Designing a nanobody against Colicin-D

An asparagine in a loop of Colicin-D, from Serratia rubidaea, meets all three binding loops (CDRs) of the starting nanobody. The structures and binding effects described here are computed rather than measured, and may be mistaken.

Target, possibly one domain of the protein: MSNERNGGDQPGNELGWYAYPGDSQNAERELGKRLDKKFKHAAEFGIADTQKNHAALIKFRDAVTAHLTDRDTIKWGTYLPIKDSTVFFNTKTKNVVVLSGDNHFVSGWRLQEGTQQYKKCIEQGILG

Starting nanobody: QVQLVESGGGLVQAGGSLRLSCAASGRTIIPAAMAWFRQAPGKEREFVAAVSKRGSTYYADSVKGRFTISRDNAKNTVFLQMNSLKPEDTAVYYCAAQVFVGSPYSESYYHYWGQGTQVTVSS

Computed backbone of the complex, before any changes:
């Protein structure tokens, strides 16, 4: 009976998560905000949904998880705009996922082979 | 290719204590959180405790005041000090690591899992 999203009337909570300062729900809300902000990249991770809703953002979260745990994903490089960041590059998909120094999801996208961004990342470990 | 290896499980009398350890091996960043979950025979796996990279701790109500979680970020190791053990604490205890920040309570936010260590508390 609780299928309906109860968090839909809270500001900025598209995933149905609640936020309280200093508790676990704050961590869920922050992740949800970051996934929402970066949903334009979800298709590059295999997400066919075009409408941003709870289900689509959960799929995107799960795709980011799958990327991070994939055997072909290597920890390689730093994302220049974010001090102490870490880049996780998948050698098969050419996707990257970036985490901050505090382990927050920052973004993810597909690196385009043949671009300077791709070359600089692969050769120097510098993204951005 | 991260492996979590638990140790410290065993058989103990009710009222006794055990200390569980779990070390992460392989190339990884310092996890956002490390946690313990447990599964008793015939039951679903349940959250026990978690500790964030910055030291915030989270406990299931059933273990508050009896269990203490801690971690050593330099060694990517998490510990669970279990005091005042009861027969209902009998379970396989699993270590888990959360690479990027999410809920500390839900197993769906944990990316790497150990194989588990048995804790048996006799009457």
């Amino acid at each position: 009976m609780s299928n309906e999203r109860n968090g839909g009337d809270q500001p900025g909570n598209e995933l149905g998560w609640y936020a309280y300062p200093g508790d676990s729900q704050n961590a869920e809300r922050e992740l949800g905000k970051r996934l929402d902000k970066k949903f334009k990249h979800a298709a590059e991770f295999g997400i066919a949904d075009t409408q941003k809703n709870h289900a689509a953002l959960i799929k995107f979260r799960d795709a980011v998880t799958a990327h991070l745990t994939d055997r072909d994903t290597i920890k390689w490089g730093t994302y220049l705009p974010i001090k102490d960041s870490t880049v996780f590059f998948n050698t098969k998909t050419k996707n990257v996922v970036v985490l901050s120094g505090d382990n927050h999801f920052v973004s993810g996208w597909r690196l385009q082979e043949g671009t300077q961004q791709y070359k600089k990342c692969i050769e120097q470990g510098i993204l951005g | 290719q991260v492996q979590l290896v638990e140790s410290g499980g065993g058989l103990v009398q009710a009222g006794g204590s055990l200390r569980l350890s779990c070390a992460a091996s392989g190339r990884t960043i310092i996890p956002a959180a490390m946690a313990w979950f447990r599964q008793a025979p015939g039951k679903e796996r349940e959250f026990v405790a978690a500790v964030s990279k910055r030291g915030s701790t989270y406990y299931a109500d059933s273990v508050k005041g009896r269990f203490t979680i801690s971690r050593d970020n330099a060694k990517n190791t998490v510990f669970l000090q279990m005091n005042s053990l009861k027969p209902e604490d009998t379970a396989v205890y699993y270590c888990a690591a959360q690479v990027f920040v999410g809920s500390p309570y839900s197993e769906s936010y944990y990316h790497y899992w150990g194989q588990g260590t048995q804790v048996t508390v006799s009457s």

Numbering is sequential along each chain, with no antibody scheme, making that asparagine target N103. Every swap is in the binder and is compared with the parent, the best design so far.

Trial 1 combines A32L in CDR1 with V99N and V101S in CDR3. Binder A32 rests on target N103, the V99 and V101 backbones hydrogen-bond to it, and V101 packs against target A27, N103 and H104. Is this combination neutral for binding?

Prediction: No, it is strongly detrimental. No reliable pose emerges. The fit around target N103 may be disrupted, but no single swap can be blamed.

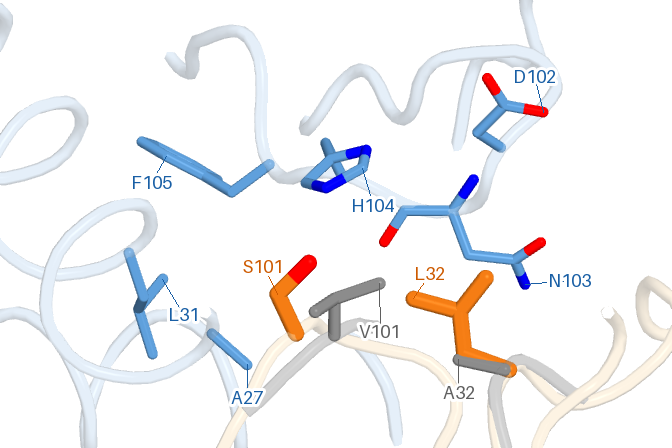
V101S and A32L overlaid on the parent's pose near target A27, N103 and H104, with old side chains gray, new ones orange and target residues blue. The close-ups each come from a single predicted structure, whose polar contacts are dashed; the text follows the consensus of the predictions, so the two can differ.

Trial 2 makes V99I, where the CDR3 backbone bonds to target N103. Does the variant gain or lose affinity?

Prediction: It gains affinity and becomes the parent. The bond persists and the pose shifts. Isoleucine's extra carbon may improve the fit, though its contacts do not explain the gain.

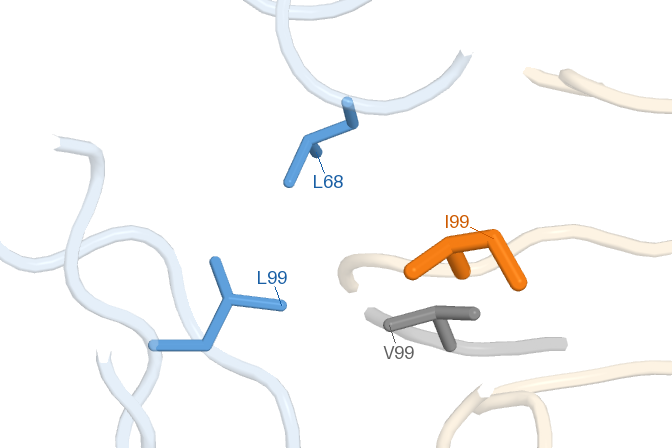
V99I near target L68 and L99.

Trial 3 makes S103G, S106N and S108Q in CDR3. Binder S103 lies against target E28, S106 has no lasting contact, and S108 hydrogen-bonds to target R61. Is it correct that this variant outperforms the parent?

Prediction: No, it underperforms. In a shifted pose, G103 and N106 only graze the target and Q108 disengages. Binder A33 and Y58 reach target W17, but Y109 loses its hydrogen bond to target R61. The lost arginine bonds probably outweigh the new packing.

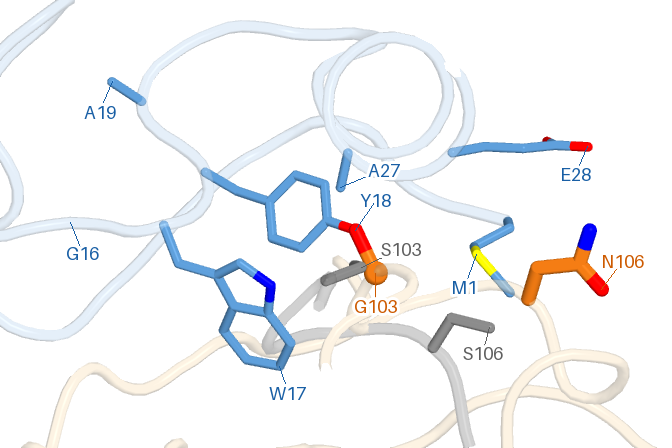
S103G and S106N near target M1, W17, A27 and E28.

Trial 4 pairs A32G with S108R, replacing the alanine against target N103 and the serine bonded to target R61. Is this a neutral change?

Prediction: No, it is very harmful, leaving no dependable pose. Glycine may give up packing, or the arginine may repel target R61.

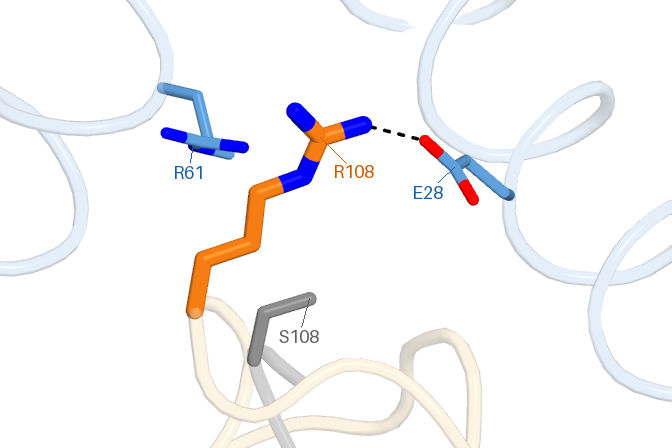
S108R near target E28 and R61.

Trial 5 makes V101T, at the valine touching target A27, N103 and H104. Does affinity rise or fall?

Prediction: It falls sharply, and the binder cannot be placed with confidence. Threonine keeps valine's shape but trades a methyl for a hydroxyl, suggesting that this spot needs a nonpolar surface.

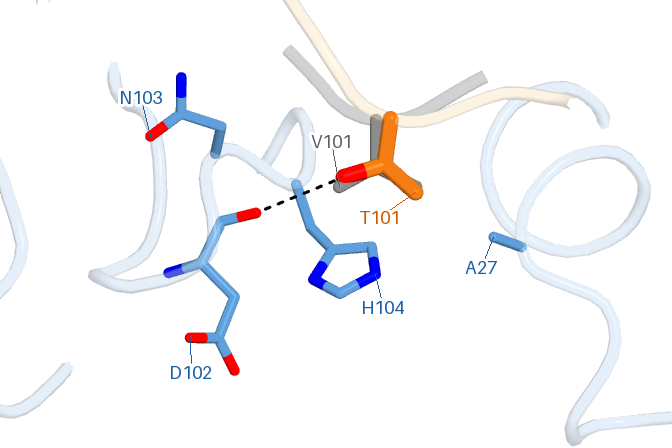
V101T beside target A27, N103 and H104.

Trial 6 combines A32Y with the CDR3 swaps F100H and Y112Q. Binder A32 touches target N103, and F100 sits among target L31, V64, L68 and L99. Binder Y112 bonds to the target L68 backbone and rests on target T69. Does this variant outperform the parent?

Prediction: No, it underperforms badly, with no trustworthy pose. Histidine seems too polar for that hydrophobic patch, though crowding at position 32 or losing the Y112 ring could also contribute.

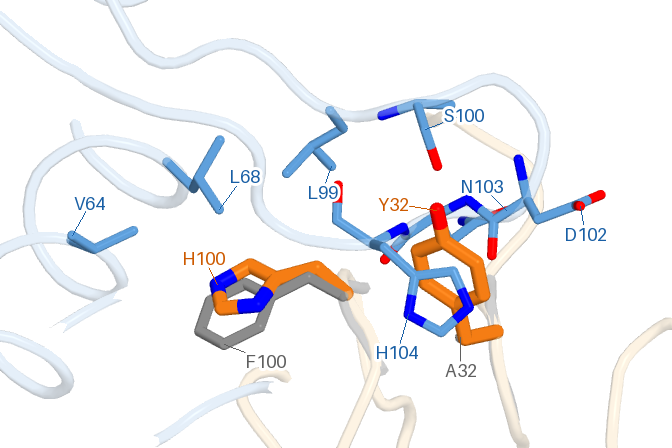
F100H and A32Y overlaid on the parent's pose near target V64, L68, L99 and N103.

Trial 7 makes F100Q, P104G and Y109H in CDR3. Binder F100 occupies the hydrophobic patch, P104 touches target S24, and Y109 packs against and hydrogen-bonds to target E28 and R61. Are these swaps neutral?

Prediction: No, they are severely detrimental, and the pose is uncertain. Lost aromatic packing and a floppier loop are both plausible causes.

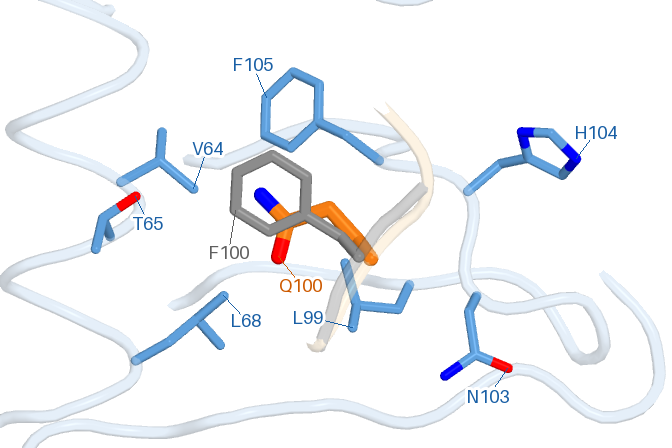
F100Q overlaid on the parent's pose near target V64, L68 and L99.

Trial 8 pairs S106N with Y109W. Binder S106 has no stable partner, while Y109 spans target E28, L31 and R61. Does the variant gain or lose affinity?

Prediction: It loses affinity. Binder N106 stays unengaged, and F100 trades target V64 for T65. The tryptophan packs against target W17, L31 and R61 but makes neither of tyrosine's hydrogen bonds, which is the likely cost.

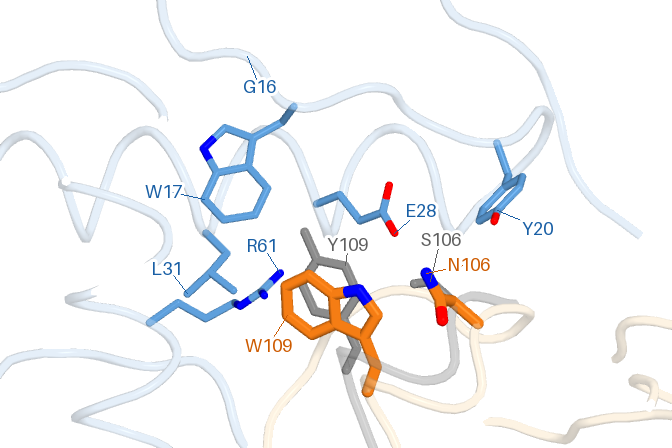
Y109W and S106N near target W17, E28, L31 and R61.

Trial 9 makes T28R in CDR1, where threonine just brushes target K75. Is it correct that this variant binds better?

Prediction: No, it binds less well. The pose moves, and arginine still only skims the lysine. Repulsion between their positive charges is possible, but so faint a contact explains little.

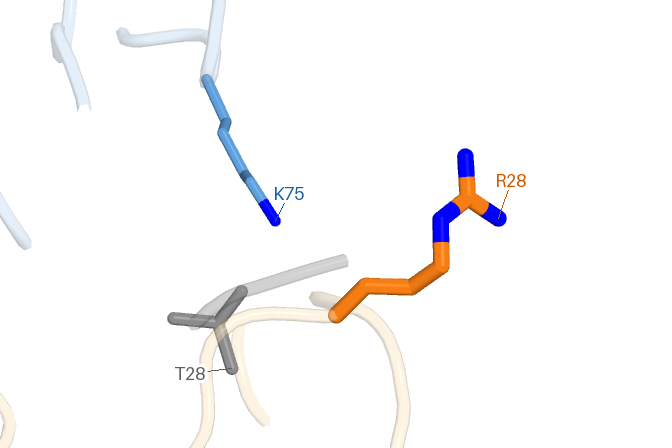
T28R near target K75, with the parent overlaid on the new pose.

Trial 10 makes Y109D, replacing the tyrosine that bonds to target E28 and R61 and leans on target L31. Is that neutral for binding?

Prediction: No, it is detrimental. In a shifted pose, aspartate forms a salt bridge with target R61 but sits near the negative target E28. Repulsion and lost ring packing probably outweigh the bridge.

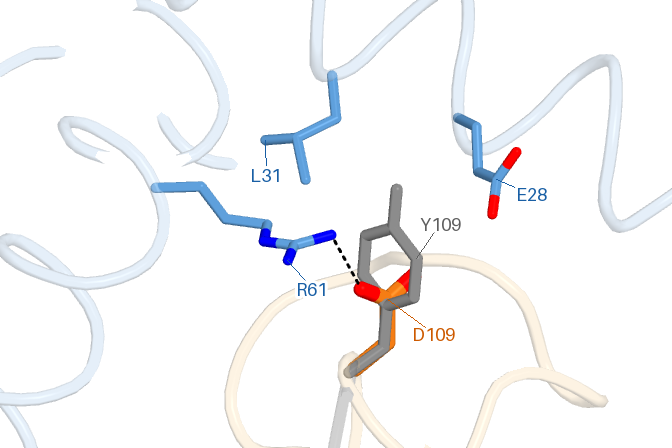
Y109D beside target E28, L31 and R61.

Trial 11 makes S103K and S108D, at the serines that meet target E28 and R61 respectively. Does affinity go up or down?

Prediction: It goes down. Lysine forms a salt bridge with target E28, but the pose shifts, aspartate scarcely reaches target R61, and binder Y109 lets go of target E28. The new charge pair apparently cannot repay the displaced contacts.

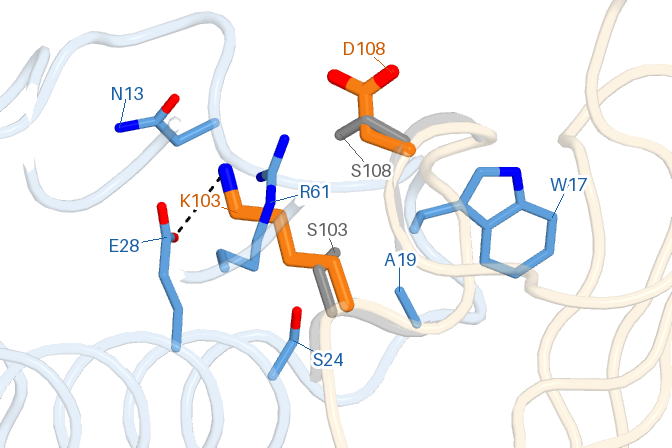
S103K and S108D near target E28 and R61.

Trial 12 pairs S52T in CDR2 with E107P in CDR3. Neither old residue touches the target consistently. Does this variant outperform the parent?

Prediction: Yes, it does, and it becomes the parent. Neither new residue holds a contact, but binder S108 and Y109 now reach target E14, and Y109 bonds to the target L15 backbone. Proline may hold CDR3 in a helpful shape, although its effect cannot be separated from that of S52T.

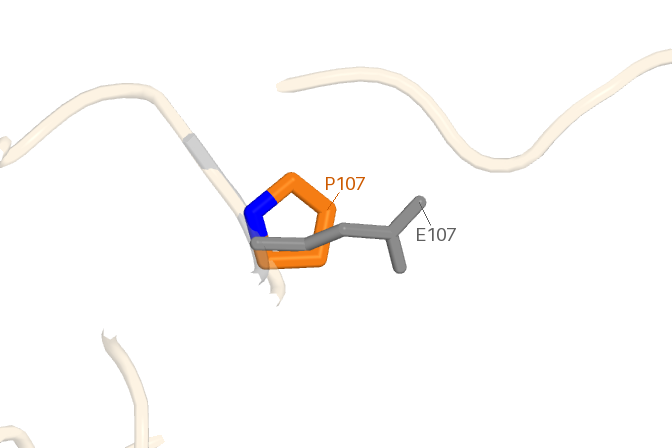
E107P, with no target residue close enough to show.

Trial 13 combines R27E in CDR1 with Y105H and S106R in CDR3. Binder R27 lacks a regular partner, Y105 rests on target S24, and S106 grazes target E14. Is this combination neutral?

Prediction: No, it is beneficial, and all three swaps carry forward. Binder E27 packs against target K75, while H105 touches target Y20 and hydrogen-bonds to target S24. Binder R106 lies along target E14, bonds to the target Q10 backbone and forms a salt bridge with target E28. The pose shifts, bringing binder Y58 and Y59 to target Y20 and shedding the contacts gained in trial 12. Better charge matching may help, but the credit belongs to the set.

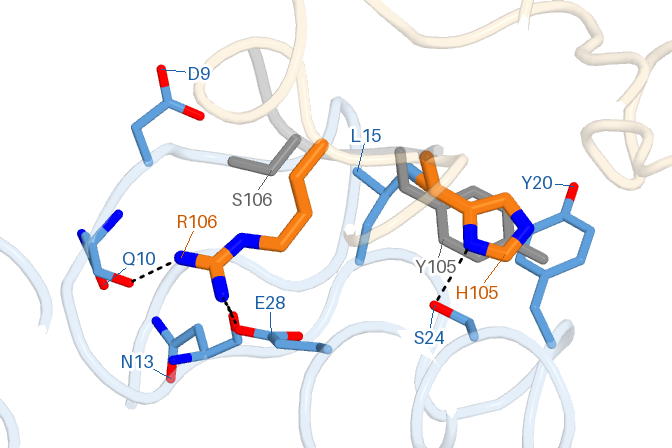
S106R and Y105H near target Q10, Y20, S24 and E28.

Trial 14 makes P104I, at the CDR3 proline resting on target S24. Does the variant gain or lose affinity?

Prediction: Neither; affinity is about unchanged, and the parent stays. The isoleucine's backbone bonds to target S24. As the pose moves, binder Y109 gains target L15 while binder Y58 and Y59 lose target Y20, perhaps an even trade.

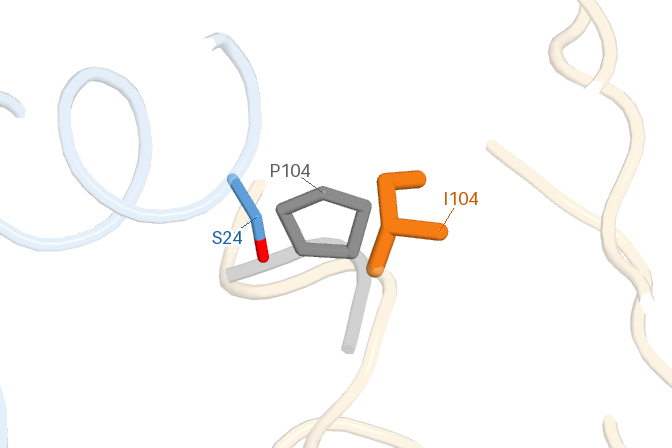
P104I beside target S24.

Trial 15 makes G102L and S103P in CDR3. The glycine lightly touches target A27, E28 and L31, and the serine lies against target E28. Is it correct that this variant outperforms the parent?

Prediction: No, it falls far short. Leucine packs against target L31, and proline against target W17, S24 and E28. However, binder H105 loses its bond to target S24 and binder R106 loses its salt bridge. Added bulk and rigidity may distort the loop.

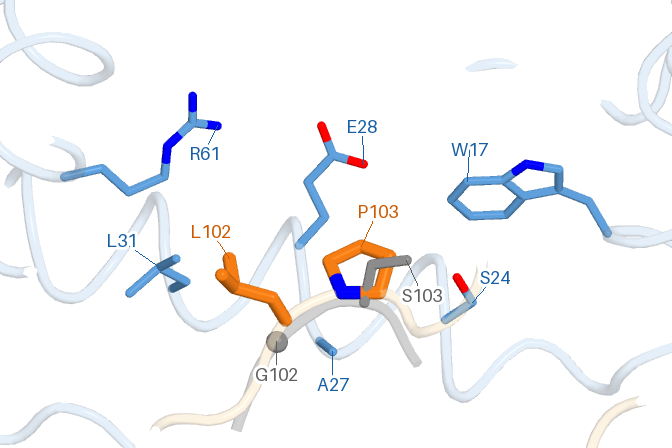
S103P and G102L near target W17, S24, E28 and L31.

The best design comes from trial 13 and carries R27E, S52T, V99I, Y105H, S106R and E107P. It is predicted to bind far better than the start, with a confidently modelled interface.

Final nanobody: QVQLVESGGGLVQAGGSLRLSCAASGETIIPAAMAWFRQAPGKEREFVAAVTKRGSTYYADSVKGRFTISRDNAKNTVFLQMNSLKPEDTAVYYCAAQIFVGSPHRPSYYHYWGQGTQVTVSS

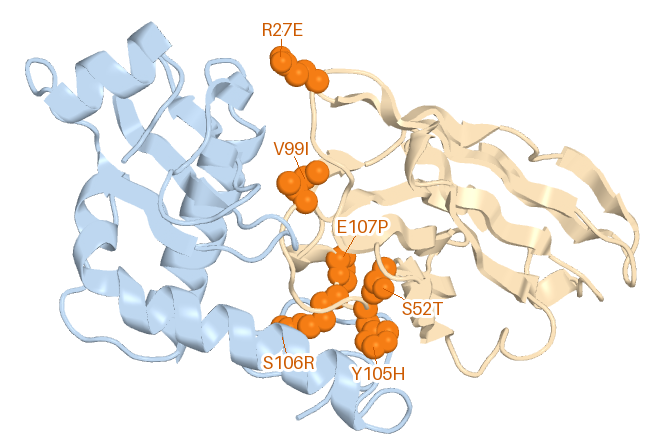
The final complex, with the target pale blue, the binder pale orange and side chains changed from the start as orange spheres.

The predictions favor a nonpolar core in CDR3: F100 against target L31, V64, L68 and L99, flanked by I99 and V101, whose backbones bond to target N103. Binder I30, K53 and the small A32 also meet that asparagine. At binder position 109, tyrosine is preferred, offering both ring packing and hydrogen bonds to target E28 and R61. Around this core, the favored binder residues come as groups: T52 with P107, and acidic E27 with polar H105 and basic R106.

The predictions discourage a polar side chain at binder position 101. On the evidence of combined swaps, they also discourage polar replacements for F100, resizing A32, replacing S108, and adding bulk and rigidity at positions 102 and 103. A new salt bridge or extra packing is not expected to help when it costs established polar contacts with target E28 and R61.